# Nanobody design against a Bradyrhizobium response regulator

The target was a response regulator transcription factor, or possibly one domain of it, from an unclassified Bradyrhizobium.

Target sequence: MQACDHIIIVDDDPSILKAVARLLRREGYKPVPFSSVTAFKANAELERAACVILDINLQDGSGIELRQYLNASRADVPVIFITGNEEPAVRQAALNAGCVALVSKPFSASELLVPIKKAVGA

Starting nanobody, numbered sequentially: QVQLQESGGGLVQAGGSLRLSCTYSGQISRIFLMGWFRQAPGKERETVATILSESGVPQYADAVKGRFTISRDNAKDTVYLEMNSLKPEDTAVYYCASFSFGRRSKIEANWGQGTQVTVSS

Computed backbone of the complex, before any changes:
């Protein structure tokens, strides 16, 4: 496989970005954080993405809509959604958009790492 | 706050058609998902169809695929549910709902009061 070695995370909470990036580096992954939909669309190297972690609730958009954006170019990329609150209809919309996992905040390291390892190992 | 008003329900014979409308107003710029839901007597409310606000991608419950169509008219701030080939098991109160981003990463759901659809055999 060509170097699909980035794990992208998109979340507008800087403490979440910092904590997840630290966790991923400790586990030997290459985290690429973005703080907004706009920054992700402008700068992401999607061809290098092994996995994309998307917060559903972003200040400048929806992670579910961003998954639809990915379908245009990298429909194959594994996606993990993270969310701080869930409505059943929103949960269903995320699942229908396509994801390896939907992870609730707050989450432990293993709650995020298990689906990441599954996504990257596949 | 989003205000929702459903209309278009009624009594129809099996095999017939109805079009439900839901007009929305208020703080609509933060809506990311809208949908139609239904509740039959003694049952839990279930999803019928949803539509993403930006992309317009719809999703449907298996029971209604191929028979129902959700659509949105942004010029009229209205979401529709076209229901064709209606069956008695489609009988329910139908609710429109919107889902918006709220404070502290919360998702805010707003619900209409519902409109009765009755399908006679």
């Amino acid at each position: 496989m060509q170097a699909c070695d980035h794990i992208i995370i998109v979340d507008d909470d800087p403490s979440i970005l910092k904590a997840v990036a630290r966790l991923l580096r400790r586990e030997g992954y290459k985290p690429v954080p973005f703080s907004s939909v706009t920054a992700f669309k402008a700068n992401a190297e999607l061809e290098r993405a092994a996995c994309v972690i998307l917060d559903i609730n972003l200040q400048d958009g929806s992670g579910i809509e961003l998954r639809q954006y990915l379908n245009a170019s990298r429909a194959d990329v594994p996606v993990i959604f993270i969310t701080g609150n869930e409505e059943p209809a929103v949960r269903q919309a995320a699942l229908n958009a396509g994801c390896v996992a939907l992870v609730s905040k707050p989450f432990s390291a293993s709650e995020l790492l298990v689906p990441i390892k599954k996504a990257v190992g596949a | 706050q989003v205000q929702l008003q459903e209309s278009g329900g009624g009594l129809v014979q099996a095999g017939g058609s109805l079009r439900l409308s839901c007009t929305y107003s208020g703080q609509i710029s933060r809506i990311f998902l809208m949908g139609w839901f239904r509740q039959a007597p003694g049952k839990e409310r279930e999803t019928v169809a949803t539509i993403l606000s930006e992309s317009g991608v719809p999703q449907y419950a298996d029971a209604v695929k191929g028979r129902f169509t959700i659509s949105r008219d942004n010029a009229k701030d209205t979401v529709y549910l076209e229901m064709n080939s209606l069956k008695p098991e489609d009988t329910a109160v139908y609710y429109c709902a919107s889902f918006s981003f709220g404070r502290r990463s919360k998702i805010e759901a707003n619900w209409g009061q519902g409109t009765q659809v009755t399908v006679s055999s």

All structures and all shifts in binding described here were computational predictions, and none was checked by experiment.

## Round 1: I28T, E54L, R104G

With I28T, E54L and R104G, the nanobody ranked higher than the starting design. Only position 54, in CDR2, made steady contact with the target. Glu54 had formed a salt bridge with the target's Lys41, but it also sat against the like charge of the target's Glu65. Leu54 gave up the salt bridge while keeping the packing and the backbone hydrogen bond to Glu65.

Relief of that repulsion was the likeliest source of the gain, although the swaps at 28 in CDR1 and 104 in CDR3 could have helped indirectly. This variant became the template, the design on which further swaps were made.

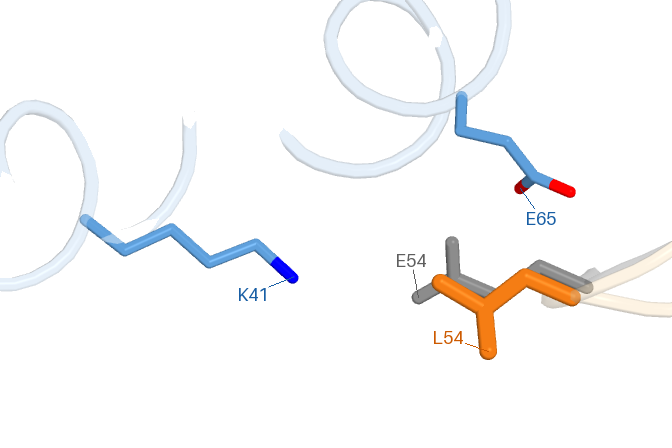
E54L beside target Lys41 and Glu65, with the old side chain in gray, the new one in orange and the target's residues in blue. These views use one predicted model apiece and draw its polar contacts as dashes; the description keeps to bonds found in a majority of the models.

## Round 2: F101T, S105R, A109S

The CDR3 swaps F101T, S105R and A109S made predicted binding stronger. Phe101 had lain against a target loop at Ile56, Asn57, Gly61 and Ser62, and the smaller Thr101 kept all but Ile56. Positions 105 and 109 only grazed the target's Asn57 and Glu87, respectively, before and after.

Nearby, the binder's Gly102 gained a backbone hydrogen bond to Asn57, Ile107 came to rest on that same residue, and Arg30 bonded to the backbone of the target's Gln59. In CDR2, Ser55 lost its side-chain hydrogen bond to Glu65 and Val57 eased off the target's Gln68. A smaller residue at 101 may have let CDR3 settle against the loop, but no swap was tested alone. All three were carried forward.

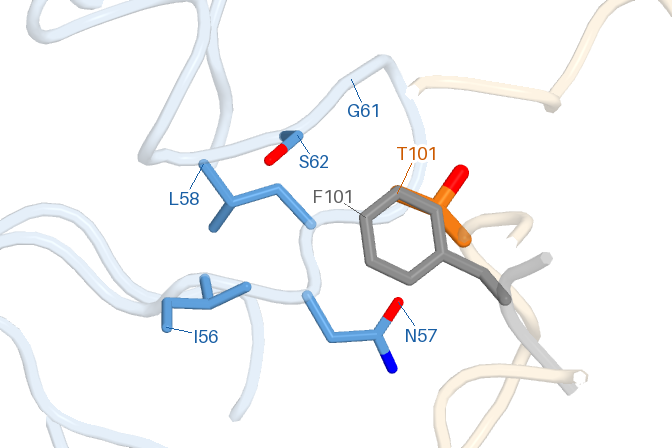
F101T with target Ile56, Asn57, Leu58, Gly61 and Ser62.

## Round 3: S53I

S53I, alone in CDR2, was superior by the score. Both serine and isoleucine hydrogen-bonded to the target's Glu65 through the backbone, and the new side chain found no contact of its own. The visible difference was that the binder's Ser55 recovered its side-chain bond to Glu65. A β-branched residue restricts the backbone, so Ile53 may have held CDR2 in a shape that suited this bond. It joined the template.

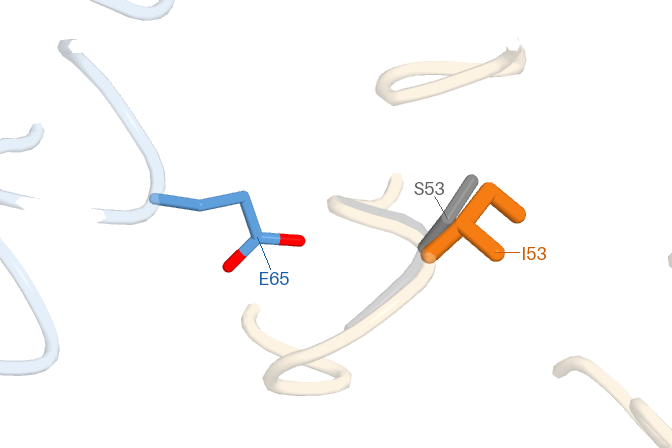
S53I next to target Glu65.

## Round 4: L33H, L52R, I107T

The combination of L33H, L52R and I107T ranked far lower, and the complex could no longer be modelled with confidence. In the template, Leu33 of CDR1 rested on the target's Val90 and Ala93, while Leu52 of CDR2 lay on the helix carrying Ile64, Glu65 and Gln68. Ile107 of CDR3 touched the target's Ile56, Asn57, Glu86 and Val90.

Each swap put a polar or charged group where a hydrocarbon side chain had packed. That probably made these surfaces costlier to bury, though the damage could not be divided among the swaps. The template was kept.

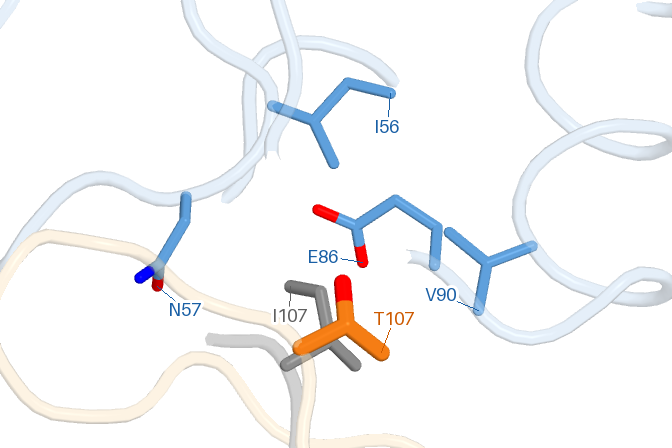
I107T, with the variant laid onto the earlier design's pose, near target Ile56, Asn57, Glu86 and Val90.

## Round 5: R30Q, V57N, Q59E

The modelled interaction got weaker with R30Q in CDR1 and V57N and Q59E in CDR2. The swapped positions kept their contacts: Gln30 still bonded to the backbone of the target's Gln59, position 57 still brushed Gln68, and the binder's Glu59 still lay against Asn96.

The losses came around the target's Glu65, which gained contact with Phe32 but lost the packing of Leu52 and the backbone bonds from Leu54 and Ser55. Removing a positive charge and adding a negative one may have been unfavorable near this acidic site. None of the swaps was retained.

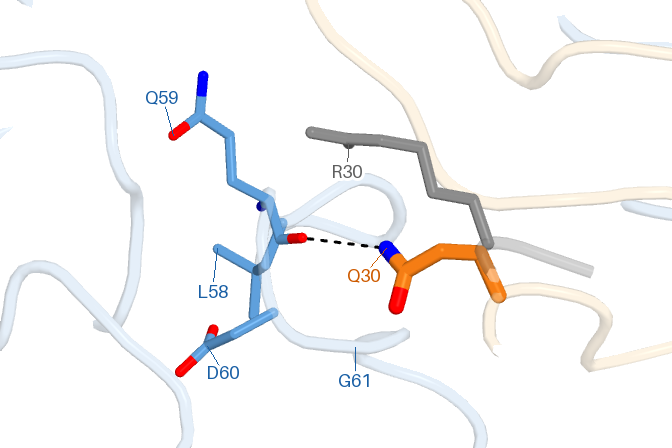
R30Q with target Leu58, Gln59, Asp60 and Gly61.

## Round 6: P58T

P58T left predicted binding about the same. This CDR2 position sat at the rim of the interface, where proline and threonine alike made only glancing contact with the target's Asn96. The proline ring seemed dispensable, but threonine offered no advantage, so Pro58 stayed.

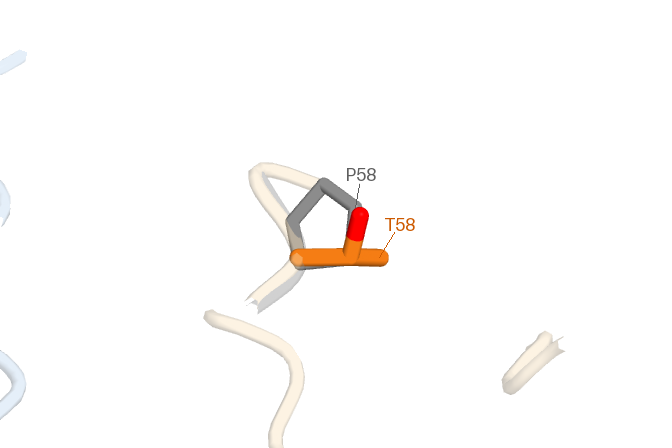
P58T, with no target residue close enough to be drawn.

## Round 7: L52F, L54G, T101F

A variant carrying L52F, L54G and T101F was far inferior by the score and gave no dependable binding pose. The swaps put a ring where Leu52 had fitted against the target's Ile64, Glu65 and Gln68, removed the side chain that lay on Glu65 at position 54, and enlarged the residue facing Asn57 and Ser62.

Phe101 had been accommodated in the starting design, which made crowding at 52 a reasonable suspect. Without a reliable structure, that remained a guess. The template did not change.

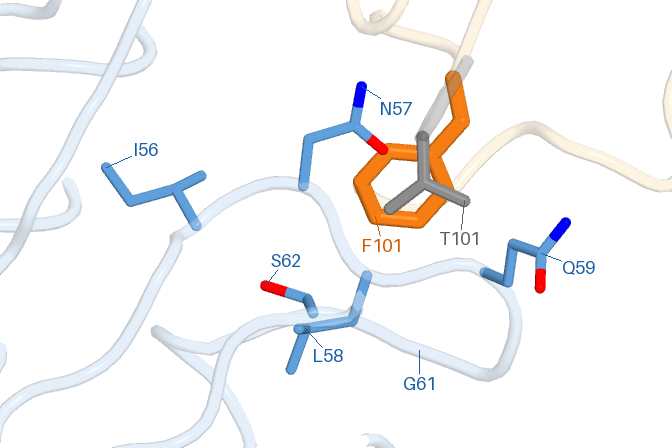
T101F beside the target loop at Ile56, Asn57, Leu58, Gln59, Gly61 and Ser62.

## Round 8: L52D, F99P, T101L

Predicted binding was much weaker after L52D, F99P and T101L, and the nanobody shifted on the target. Asp52 made no lasting contact, plausibly because a carboxylate suited neither the nonpolar Ile64 nor the acidic Glu65. The hydrogen bonds from the binder's Leu54 and Ser55 to Glu65 disappeared as well.

In CDR3, Phe99 had covered the target's Glu87, Ala89 and Val90, whereas Pro99 sat on Ala89 and Ala93, the latter now also touched by Phe32. Leu101 scarcely reached Ser62. With both CDR2 and CDR3 disturbed, no single cause stood out, and the variant was dropped.

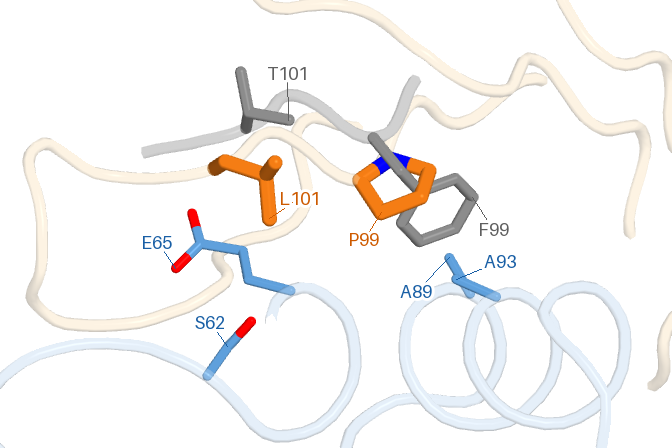
F99P and T101L, with the old binder laid onto the new pose, near target Ser62, Glu65, Ala89 and Ala93.

## Round 9: L54F, R105T, I107R

Together, L54F, R105T and I107R ranked about level with the template. Phe54 met the target's Glu65 just as leucine had. Thr105 gave up the faint contacts of arginine with Asp13 and Asn57, and Arg107 kept none of the packing of isoleucine. The bond from the binder's Gly102 to Asn57 also went, while Leu33 gained contact with the target's Ala89.

The contacts did not explain why so much loss cost so little. This stretch of CDR3 may have mattered less than it appeared to, or the swaps may have offset one another. They were not adopted.

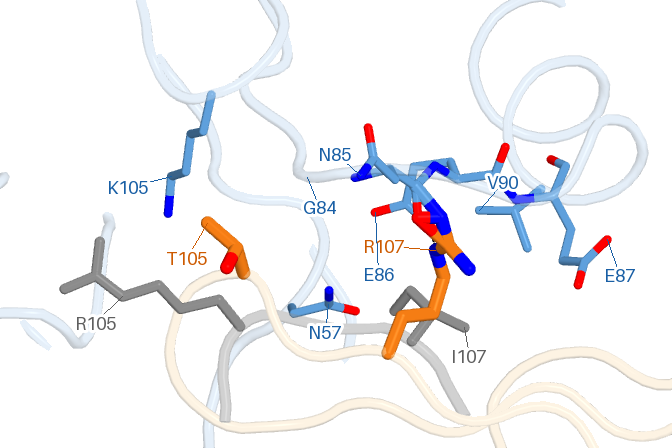
I107R and R105T with target Asn57, Gly84, Asn85, Glu86, Glu87, Val90 and Lys105.

## Round 10: L54G

On its own, L54G made no appreciable difference to the ranking. Gly54 lost the packing on the target's Glu65 but preserved the backbone hydrogen bond. Elsewhere, the binder's Gln59 picked up Gln92, while Ile107 and Ser109 let go of Glu86 and Glu87, respectively.

The leucine side chain therefore seemed to contribute little. This supported the idea that any benefit of E54L came from removing the acid, and it suggested that glycine alone had not caused the drop in round 7. Leu54 remained in the template.

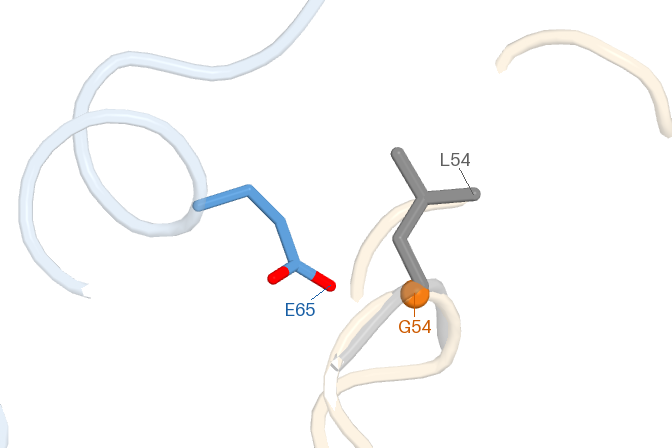
L54G next to target Glu65.

## Round 11: L33F

The single CDR1 swap L33F weakened the modelled interaction. Leu33 had sat on the target's Val90 and Ala93, but the phenylalanine lay on Ala89 and Ala93 instead. Its neighbors lost contacts too: Phe32 came off Val90, Phe99 came off Glu87, and Ile107 traded Glu86 for Asn85.

The ring was probably too bulky for the space against this helix and displaced the side chains packed around it. Greater hydrophobic area did not make up for the poorer fit, and leucine was kept.

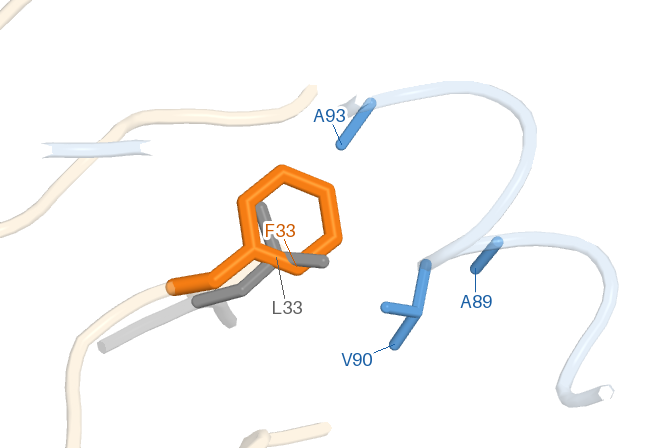
L33F against target Ala89, Val90 and Ala93.

## Round 12: R30N, F32K, L54H

With R30N, F32K and L54H, the design ranked much lower and the pose moved. The short Asn30 no longer bonded to the backbone of the target's Gln59. Phe32 had spanned the target's Ser62 and Val90, whereas Lys32 only skimmed the nearby loop and Glu65. His54 kept the contacts of leucine.

The binder's Gln59 found new contacts with Ala93, and Thr101 bonded to Asn57 but left Ser62. Ser55 slipped off Gln68, and Gly102 lost its bond to Asn57. Given the tolerance already seen at 54, the CDR1 swaps were the likelier cause. The template stood.

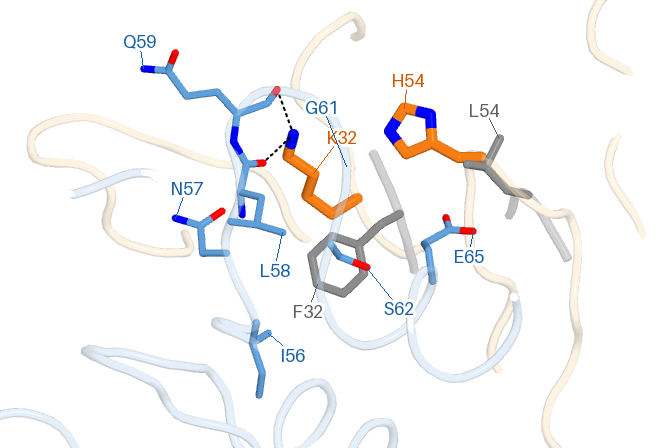
F32K and L54H with target Ile56, Asn57, Leu58, Gln59, Gly61, Ser62 and Glu65.

## Round 13: L54Y, F99L, I107L

L54Y, F99L and I107L left predicted binding far weaker, with no trustworthy placement of the nanobody. The swaps looked mild, but round 9 had already shown tolerance for a ring at 54 and a drastic change at 107, which pointed suspicion at 99. Leucine may have been unable to replace the broad face that Phe99 laid across the target's Glu87, Ala89 and Val90. The swap was not isolated, and the whole set was discarded.

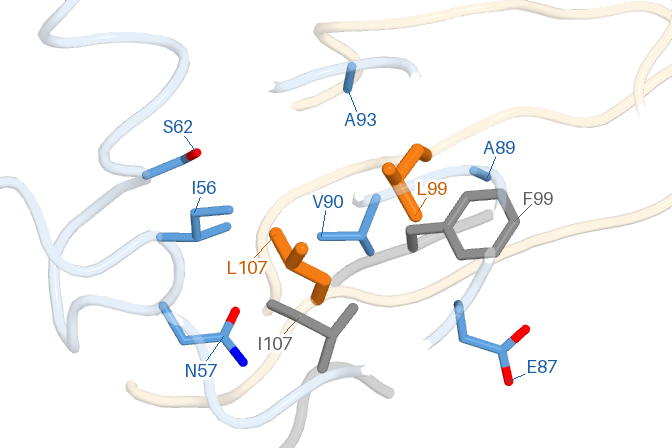
I107L and F99L with target Ile56, Asn57, Ser62, Glu87, Ala89, Val90 and Ala93.

## Round 14: T101D

T101D by itself was far inferior by the score. Thr101 had packed on the target's Asn57 and Ser62, while Asp101 made only marginal contact with Asn57, Leu58 and Gly61. The binder's Gly102 lost its backbone bond to Asn57, and Ile107 lost Ile56.

Aspartate is close to threonine in size, and the much larger phenylalanine had once fitted here, so charge was the more plausible problem. A carboxylate would be costly to desolvate against this loop, which also carries the target's Asp60. Thr101 was retained.

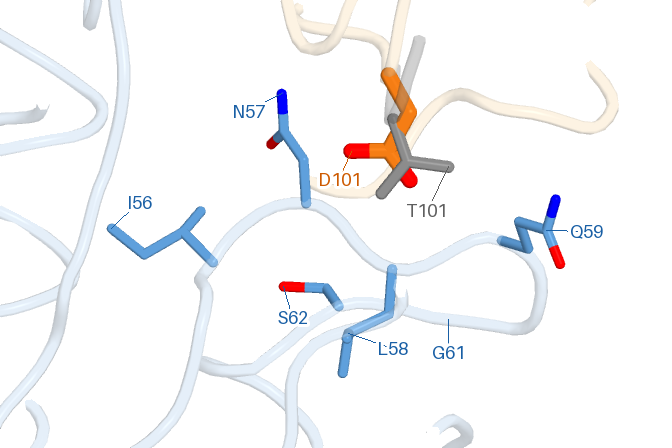
T101D beside target Ile56, Asn57, Leu58, Gln59, Gly61 and Ser62.

## Round 15: R30N, L52H, F99I

The modelled interaction got much weaker with R30N, L52H and F99I, and the nanobody took up a different pose. Asn30 again missed the backbone of the target's Gln59, and His52 held none of the contacts of leucine with Ile64, Glu65 and Gln68. Ile99 lay on Ala89 and Ala93, having left Glu87 and Val90. Losing contacts in every CDR at once probably left too little to hold the original orientation, and the swaps were rejected.

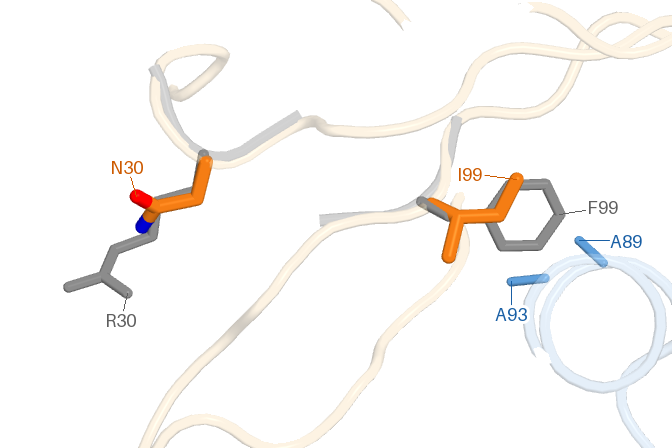
F99I and R30N, with the old binder laid onto the new pose, near target Ala89 and Ala93.

## The final design and what the target favored

The best design overall was the template from round 3, which ranked far higher than the start and had a confidently predicted interface. It carried I28T, S53I, E54L, F101T, R104G, S105R and A109S.

Final sequence: QVQLQESGGGLVQAGGSLRLSCTYSGQTSRIFLMGWFRQAPGKERETVATILILSGVPQYADAVKGRFTISRDNAKDTVYLEMNSLKPEDTAVYYCASFSTGRGRKIESNWGQGTQVTVSS

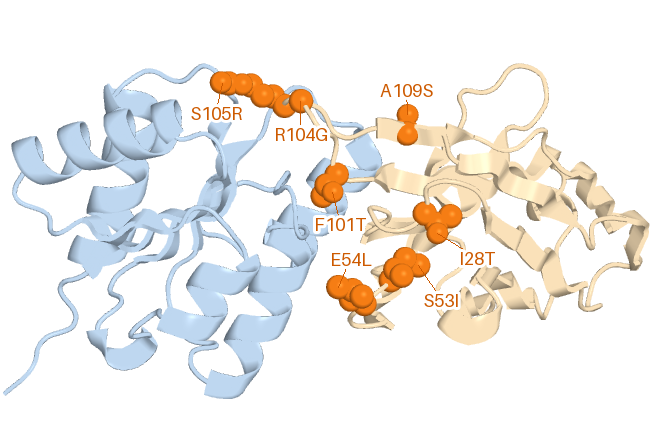
The whole final complex, with the target in pale blue, the binder in pale orange and the side chains that differ from the start as orange spheres.

On the target helix bearing Ala89, Val90 and Ala93, the predictions favored closely fitted nonpolar side chains: the binder's Phe32, Leu33 and Phe99, with framework Phe37 alongside. Enlarging Leu33 to phenylalanine was unfavorable by itself. Every variant that replaced Phe32 or Phe99 ranked far lower, though always with other swaps present.

At the helix bearing Ile64, Glu65 and Gln68, they favored leucine at binder position 52, with the same caveat, and a CDR2 that hydrogen-bonded to Glu65 through the backbone of residues 53 to 55 and the Ser55 hydroxyl. Isoleucine was preferred to serine at 53. Position 54 accepted uncharged residues of very different sizes, and 58 tolerated threonine.

Along the target loop from Ile56 to Ser62, the favored arrangement had a small neutral residue at binder position 101, the backbone of Gly102 bonded to Asn57, and a long hydrogen-bond donor at 30 reaching the backbone of the target's Gln59. The contacts of Ile107 appeared less essential. The predictions argued for avoiding an acid at 101, probably also acids near Glu65, and changes of shape or polarity in the nonpolar core.